Engineer: The target is glyoxalase from Gordonia.

Target sequence: MSDPAITPAVCYRDPRAAVAWLGTAFGFTPTVVIESPDGDPARSHYEVSPGGAAALAVSGIWAEWTRSPHDSGGNTQWLTVRLPEEVGAAGLDAHCERARSAGAEITDEPADEFFGDRRYRAVDPEGHHWTFAVHVRDVGQAEAEEFLGHRIERWS

Starting minibinder: MSEKERKTEDYLRQAQRAYRRYKARYRRLMREGGAESLREAEKARRMMFHLQVVIEKQRVMLKEIRRKQ

Analyst: All structures and binding outcomes here are computed predictions, not measurements.

Engineer: What happens with Tyr11His in the binder's first helix and Glu64Leu in its second?

Analyst: The pair is predicted to weaken binding greatly. Originally, binder Tyr11 rests against target Ser36, Pro37 and Arg43, while binder Glu64 hydrogen-bonds to the backbone of the target's own Glu64. The variant has no reliable placement, so its new contacts are unknown. Losing the larger ring or the hydrogen bond could be responsible.

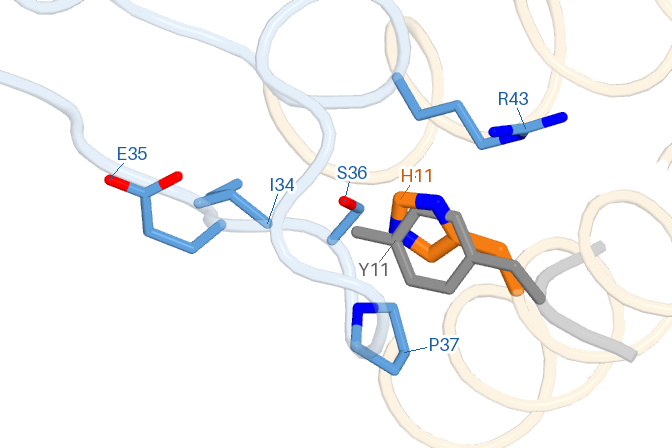
Tyr11His is shown near target Ser36, Pro37 and Arg43, with the old side chain gray, the new one orange and target residues blue. Each close-up shows one of several predicted models, with close polar atoms joined by dashes; the description keeps to bonds found in a majority of the models.

Engineer: What about Lys7Phe in the first helix with Val53Lys in the second?

Analyst: This variant is a poorer predicted binder than the start. Binder Phe7 lies against target Pro37, Asp38 and Arg43, a loop the lysine only grazed. Binder Lys53 retains contact with target His45 and adds a salt bridge to Glu47. However, binder Tyr11 and His50 lose their packing against target Arg43 and His45, respectively, which may outweigh the gains.

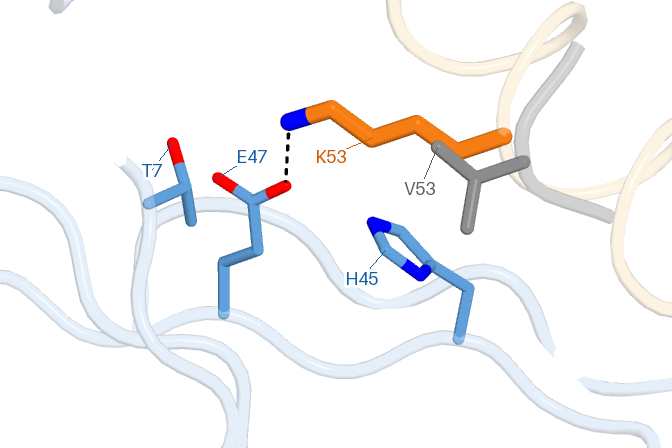
Val53Lys is shown with target Thr7, His45 and Glu47.

Engineer: And His50Arg with Val53Ile, both in the second helix?

Analyst: Predicted binding is essentially unchanged, so the start remains the running best. Binder Arg50 replaces a hydrogen bond to target Glu47 with salt bridges to Glu47 and Asp3, and binder Ile53 meets target His45 as valine did. Binder Glu64 loses contacts, perhaps offsetting the new charge pairs.

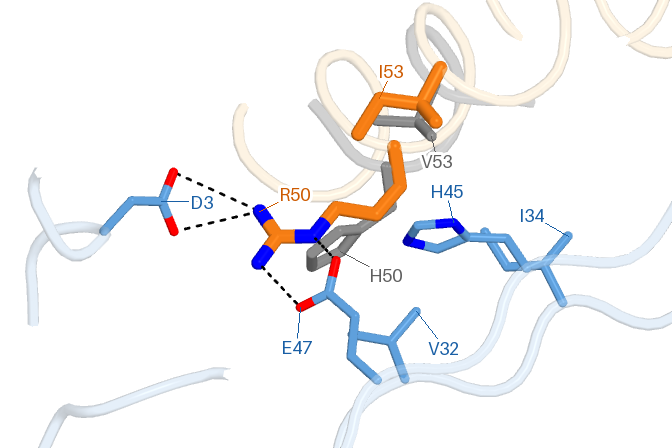
His50Arg and Val53Ile appear with target Asp3, Val32, Ile34, His45 and Glu47.

Engineer: How do Lys4Asp, early in the first helix, and Lys57Leu, in the second, fare?

Analyst: They are predicted to weaken binding. Binder Asp4 gains a salt bridge to target Arg43. Binder Leu57 still touches target Trp62 but cannot make lysine's hydrogen bond to the Ser44 backbone. Binder Tyr11 also loses contact with target Arg43, so the cost may be spread over several sites.

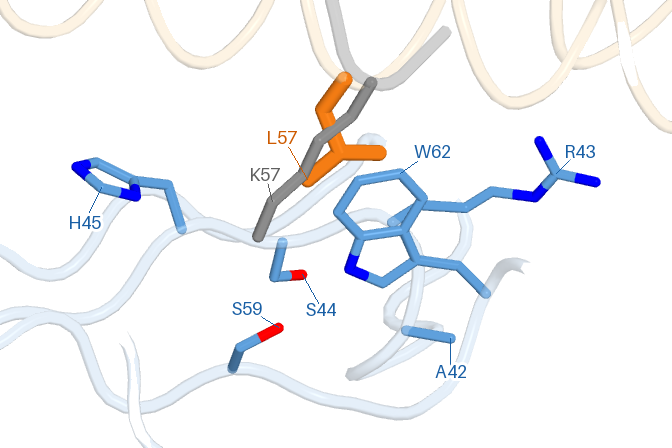
Lys57Leu is shown among target residues including Arg43, Ser44 and Trp62.

Engineer: What comes of Lys7Ala with Phe49Leu in the second helix?

Analyst: The variant is about level by the score and is not kept. Binder position 7 only skims target Asp38 and Arg43 with either side chain, and binder position 49 trades a faint contact with target Glu47 for one with Asp3. Neither original side chain seems to contribute much.

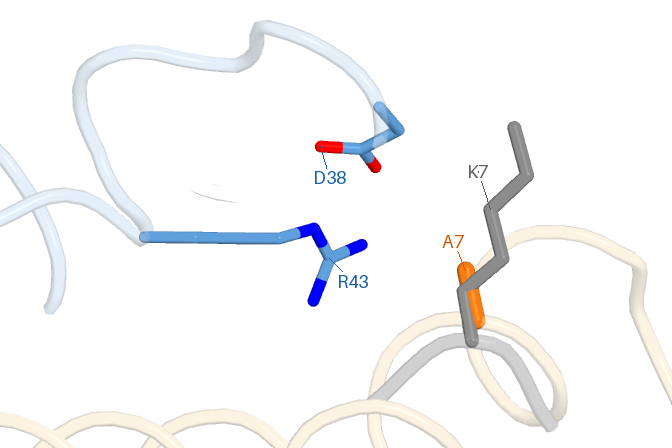
Lys7Ala appears beside target Asp38 and Arg43.

Engineer: What about Val60Leu and Lys68Arg, toward the binder's C-terminus?

Analyst: That variant is inferior by the score. Binder Leu60 stays against target Trp62, and binder Arg68 turns a marginal contact with target Glu64 into a salt bridge. Meanwhile, binder Glu64 loses its hold on that same residue, and binder His50 its packing against target His45. The bulkier side chains may shift how the helix sits.

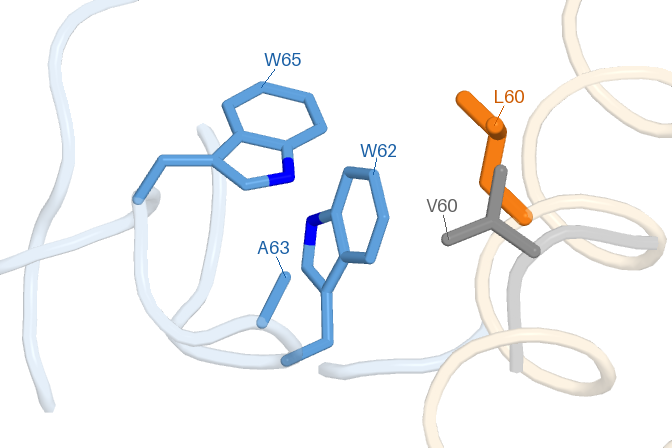
Val60Leu is shown with target Trp62, Ala63 and Trp65.

Engineer: And Thr8Val in the first helix, together with Lys68Met?

Analyst: They make a poorer predicted binder. Valine resembles threonine in shape but lacks its hydroxyl, and the hydrogen bond from binder position 8 to target Arg43 disappears. Binder Met68 finds no lasting partner, and binder Glu64 loses contacts with target Ala63 and Glu64. Either region could account for the decline.

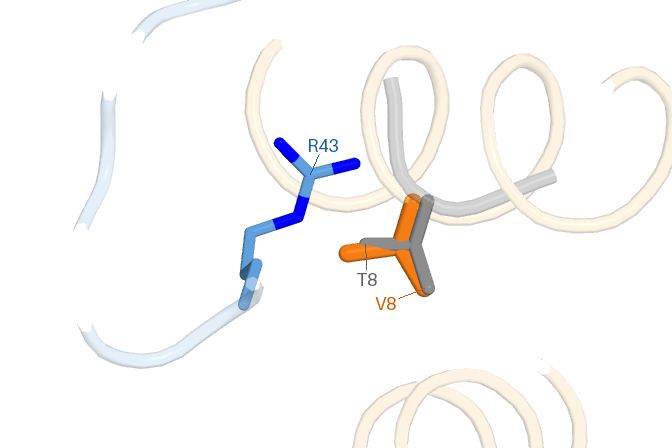
Thr8Val appears next to target Arg43.

Engineer: What do Lys7Arg and Gln14Arg in the first helix do alongside His50Ser?

Analyst: Together they are predicted to weaken binding. Binder Arg7 pairs with target Asp38 but approaches the like charge of Arg43, while binder position 14 still only brushes target Pro37. Binder Ser50 keeps the hydrogen bond to target Glu47 but gives up the ring's contacts with Val32 and His45, suggesting that serine is too small to cover these strands.

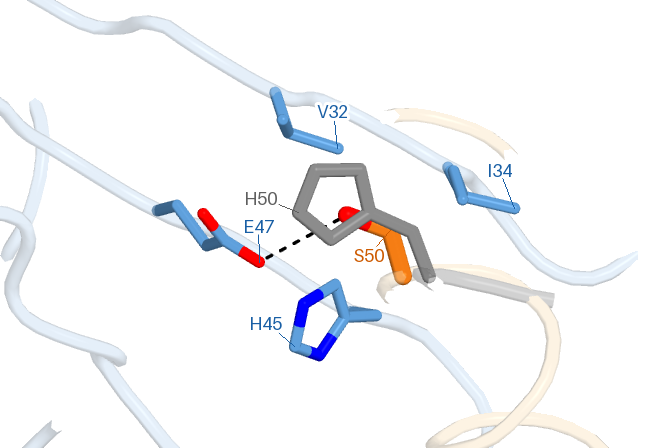
His50Ser is shown with target Val32, Ile34, His45 and Glu47.

Engineer: How about Lys4Glu with Met61Glu in the second helix?

Analyst: This is a far poorer predicted binder, with no dependable bound arrangement. In the running best, binder Lys4 hardly reaches target Arg43, whereas binder Met61 nestles against target Arg43 and Trp62. Burying a carboxylate there is plausibly costly, even beside an arginine, though the two substitutions cannot be separated.

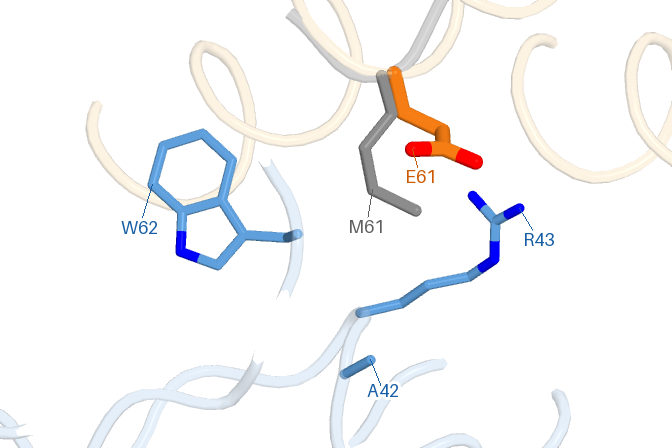
Met61Glu appears with target Ala42, Arg43 and Trp62.

Engineer: What happens with Lys57Ile and Glu64Gln?

Analyst: They are predicted to strengthen binding, and this variant becomes the running best. Binder Ile57 gives up the hydrogen bond to target Ser44 but lies against both Arg43 and Trp62. Binder Gln64 hydrogen-bonds to the backbone at target Trp62 and Glu64, without placing a negative charge beside the latter. Better nonpolar packing and reduced repulsion may both contribute.

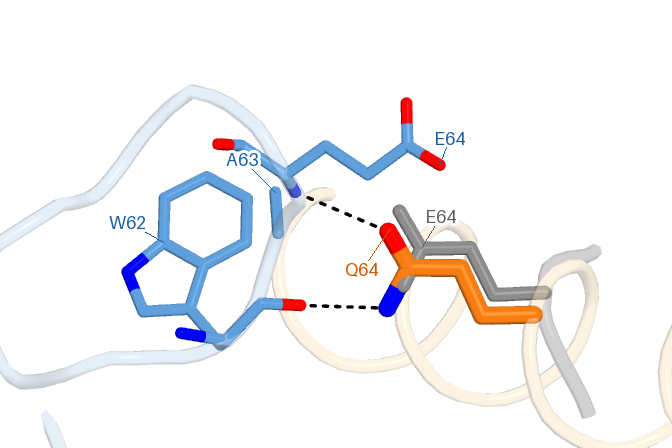
The binder's Glu64Gln is shown with target Trp62, Ala63 and Glu64.

Engineer: On that background, what do Arg45Lys and Met61Ile in the second helix do?

Analyst: The result is inferior by the score. Binder Lys45 keeps the positive charge but not arginine's salt bridge to target Asp3. Binder Ile61 touches target Trp62 but no longer Arg43. Both replacements are shorter, so reach may matter even when the chemistry is similar.

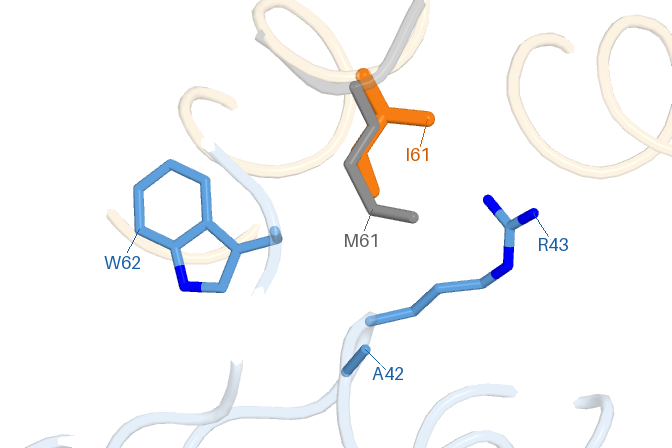
Met61Ile appears beside target Ala42, Arg43 and Trp62.

Engineer: And Tyr11Trp, with Glu42Asp and Glu56Leu in the second helix?

Analyst: This is a better predicted binder, and all three substitutions carry forward. Binder Trp11 retains tyrosine's contacts with target Ser36, Pro37 and Arg43, extends to Ile34 and hydrogen-bonds to the Arg43 backbone. Binder Asp42 no longer holds a like charge near target Asp3, and binder Leu56 settles against target Trp62, which glutamate scarcely met. Any of these could help.

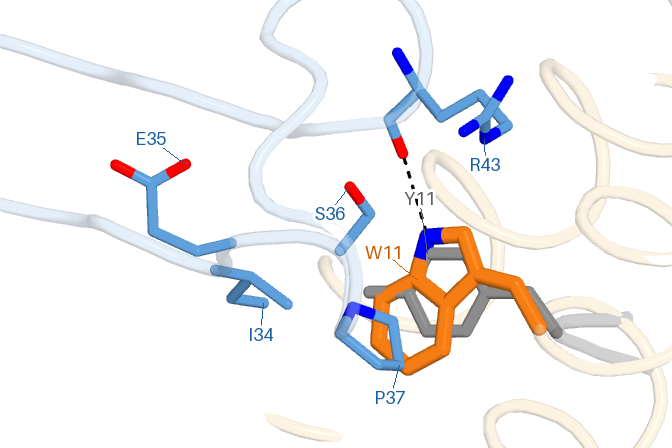
Tyr11Trp is shown with target Ile34, Glu35, Ser36, Pro37 and Arg43.

Engineer: What about Lys7Asn with Gln58Asn in the second helix?

Analyst: The variant is superior by the score and becomes the running best. Binder Asn7 adds a hydrogen bond to the existing contact with target Asp38. Binder Asn58 preserves glutamine's packing and backbone hydrogen bond at target Arg43, and binder Met61 now reaches target Ala42. The short amides may fit this loop more closely.

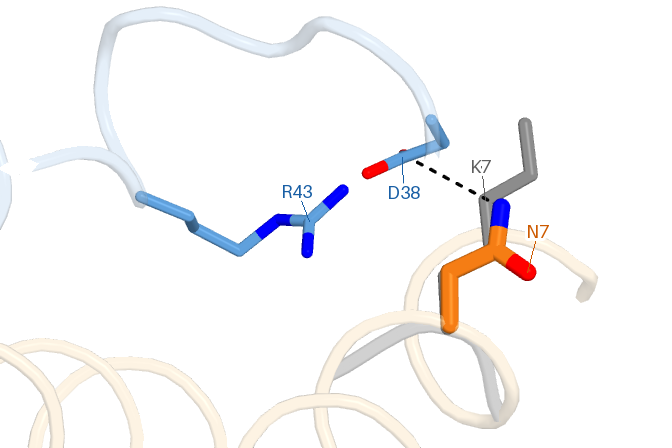
Lys7Asn appears with target Asp38 and Arg43.

Engineer: How do Asn7Ala, Trp11Tyr and Gln64Glu compare?

Analyst: They are predicted to weaken binding sharply. Binder Ala7 loses the hydrogen bond to target Asp38, and binder Tyr11 loses target Ile34 and the bond to the Arg43 backbone. Binder position 64, already marginal, has no stable contact as glutamate. Binder Thr8 also stops bonding to target Arg43, so a looser grip on that loop is a likely cause.

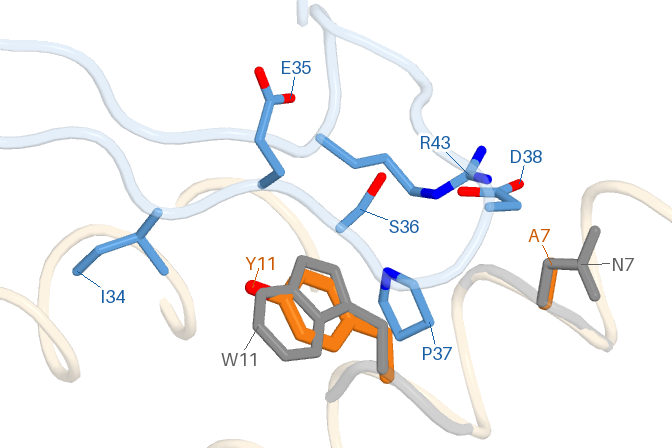
Trp11Tyr and Asn7Ala are shown with target Ile34 through Asp38, and Arg43.

Engineer: What do Val54Arg and Val60Ile, both in the second helix, give?

Analyst: They give a much poorer predicted binder that cannot be placed reliably on the target. In the running best, binder Val54 sits against target Ile34, and binder Val60 against target Trp62 and Ala63. A long, charged arginine probably suits the nonpolar Ile34 site badly, although extra bulk at binder position 60 may also hurt.

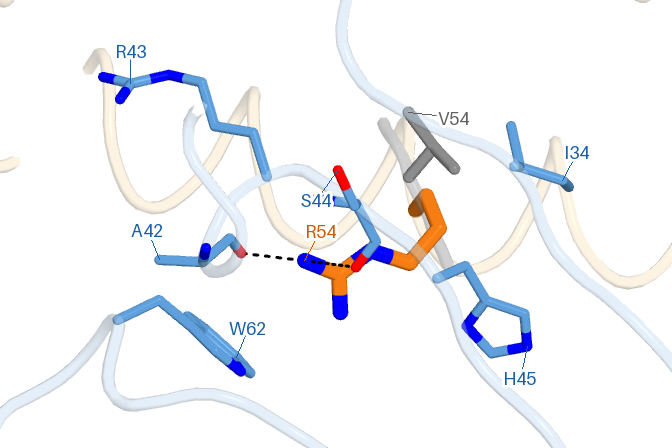
Val54Arg appears among target residues including Ile34, Arg43 and His45.

Engineer: And His50Phe with Ile57Leu?

Analyst: The pair is inferior by the score. Binder Phe50 keeps histidine's contacts with target Val32 and His45 and adds Ile34 and Glu47. Binder Leu57 meets target Arg43 and Trp62 as isoleucine did. Binder Arg46 loses a hydrogen bond to the target's Met1 backbone, but the contacts at the substituted positions do not explain the decline.

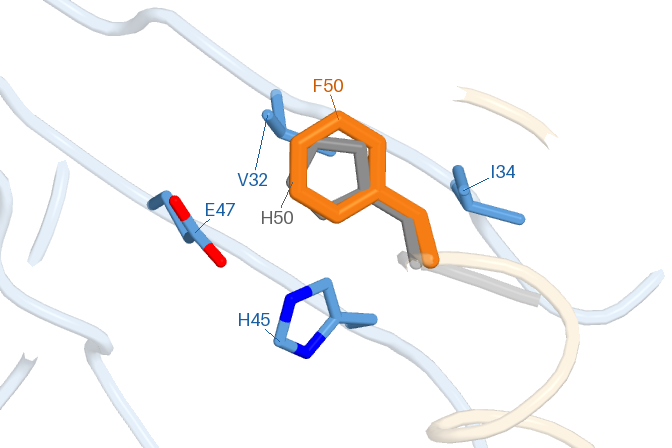
His50Phe is shown with target Val32, Ile34, His45 and Glu47.

Engineer: Which design is best overall?

Analyst: The one carrying Lys7Asn, Tyr11Trp, Glu42Asp, Glu56Leu, Lys57Ile, Gln58Asn and Glu64Gln. It is a far better predicted binder than the start, with a confidently modeled interface.

Final sequence: MSEKERNTEDWLRQAQRAYRRYKARYRRLMREGGAESLREADKARRMMFHLQVVILINRVMLKQIRRKQ

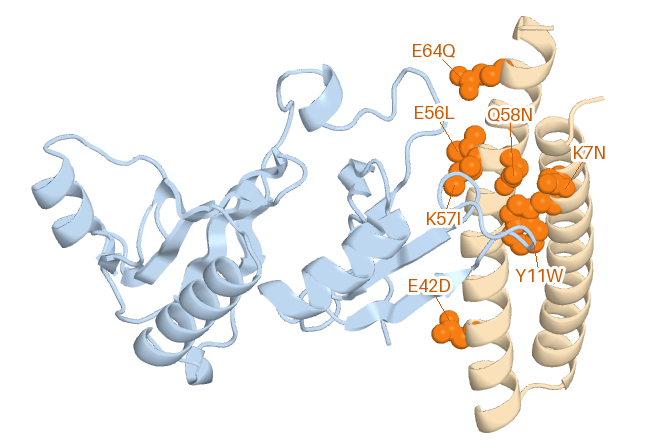
The final complex shows the target in pale blue and the binder in pale orange, with side chains that differ from the start as orange spheres.

Engineer: What does this target want from a binder?

Analyst: Substitutions came in groups, so individual preferences are inferred. On the binder's first helix, the predictions favor small hydrogen-bonding side chains, Asn7 and Thr8, facing target Asp38 and Arg43. They also favor a large aromatic, Trp11, spanning target Ile34, Ser36, Pro37 and Arg43.

On the second helix, they favor nonpolar Leu56, Ile57, Val60 and Met61 around target Trp62, with binder Asn58 bonding to the target's Arg43 backbone. Binder His50 and the compact Val53 and Val54 cover the target strands at Val32, Ile34 and His45, while the long, positive binder Arg45 and Arg46 pair with target Asp3.

The predictions disfavor variants with charge at binder positions 53, 54 or 61, glutamate at 42 or 64 near the target's acidic residues, a smaller ring at 11, or leucine at 57. An added salt bridge is no assurance of better predicted binding when existing packing is lost.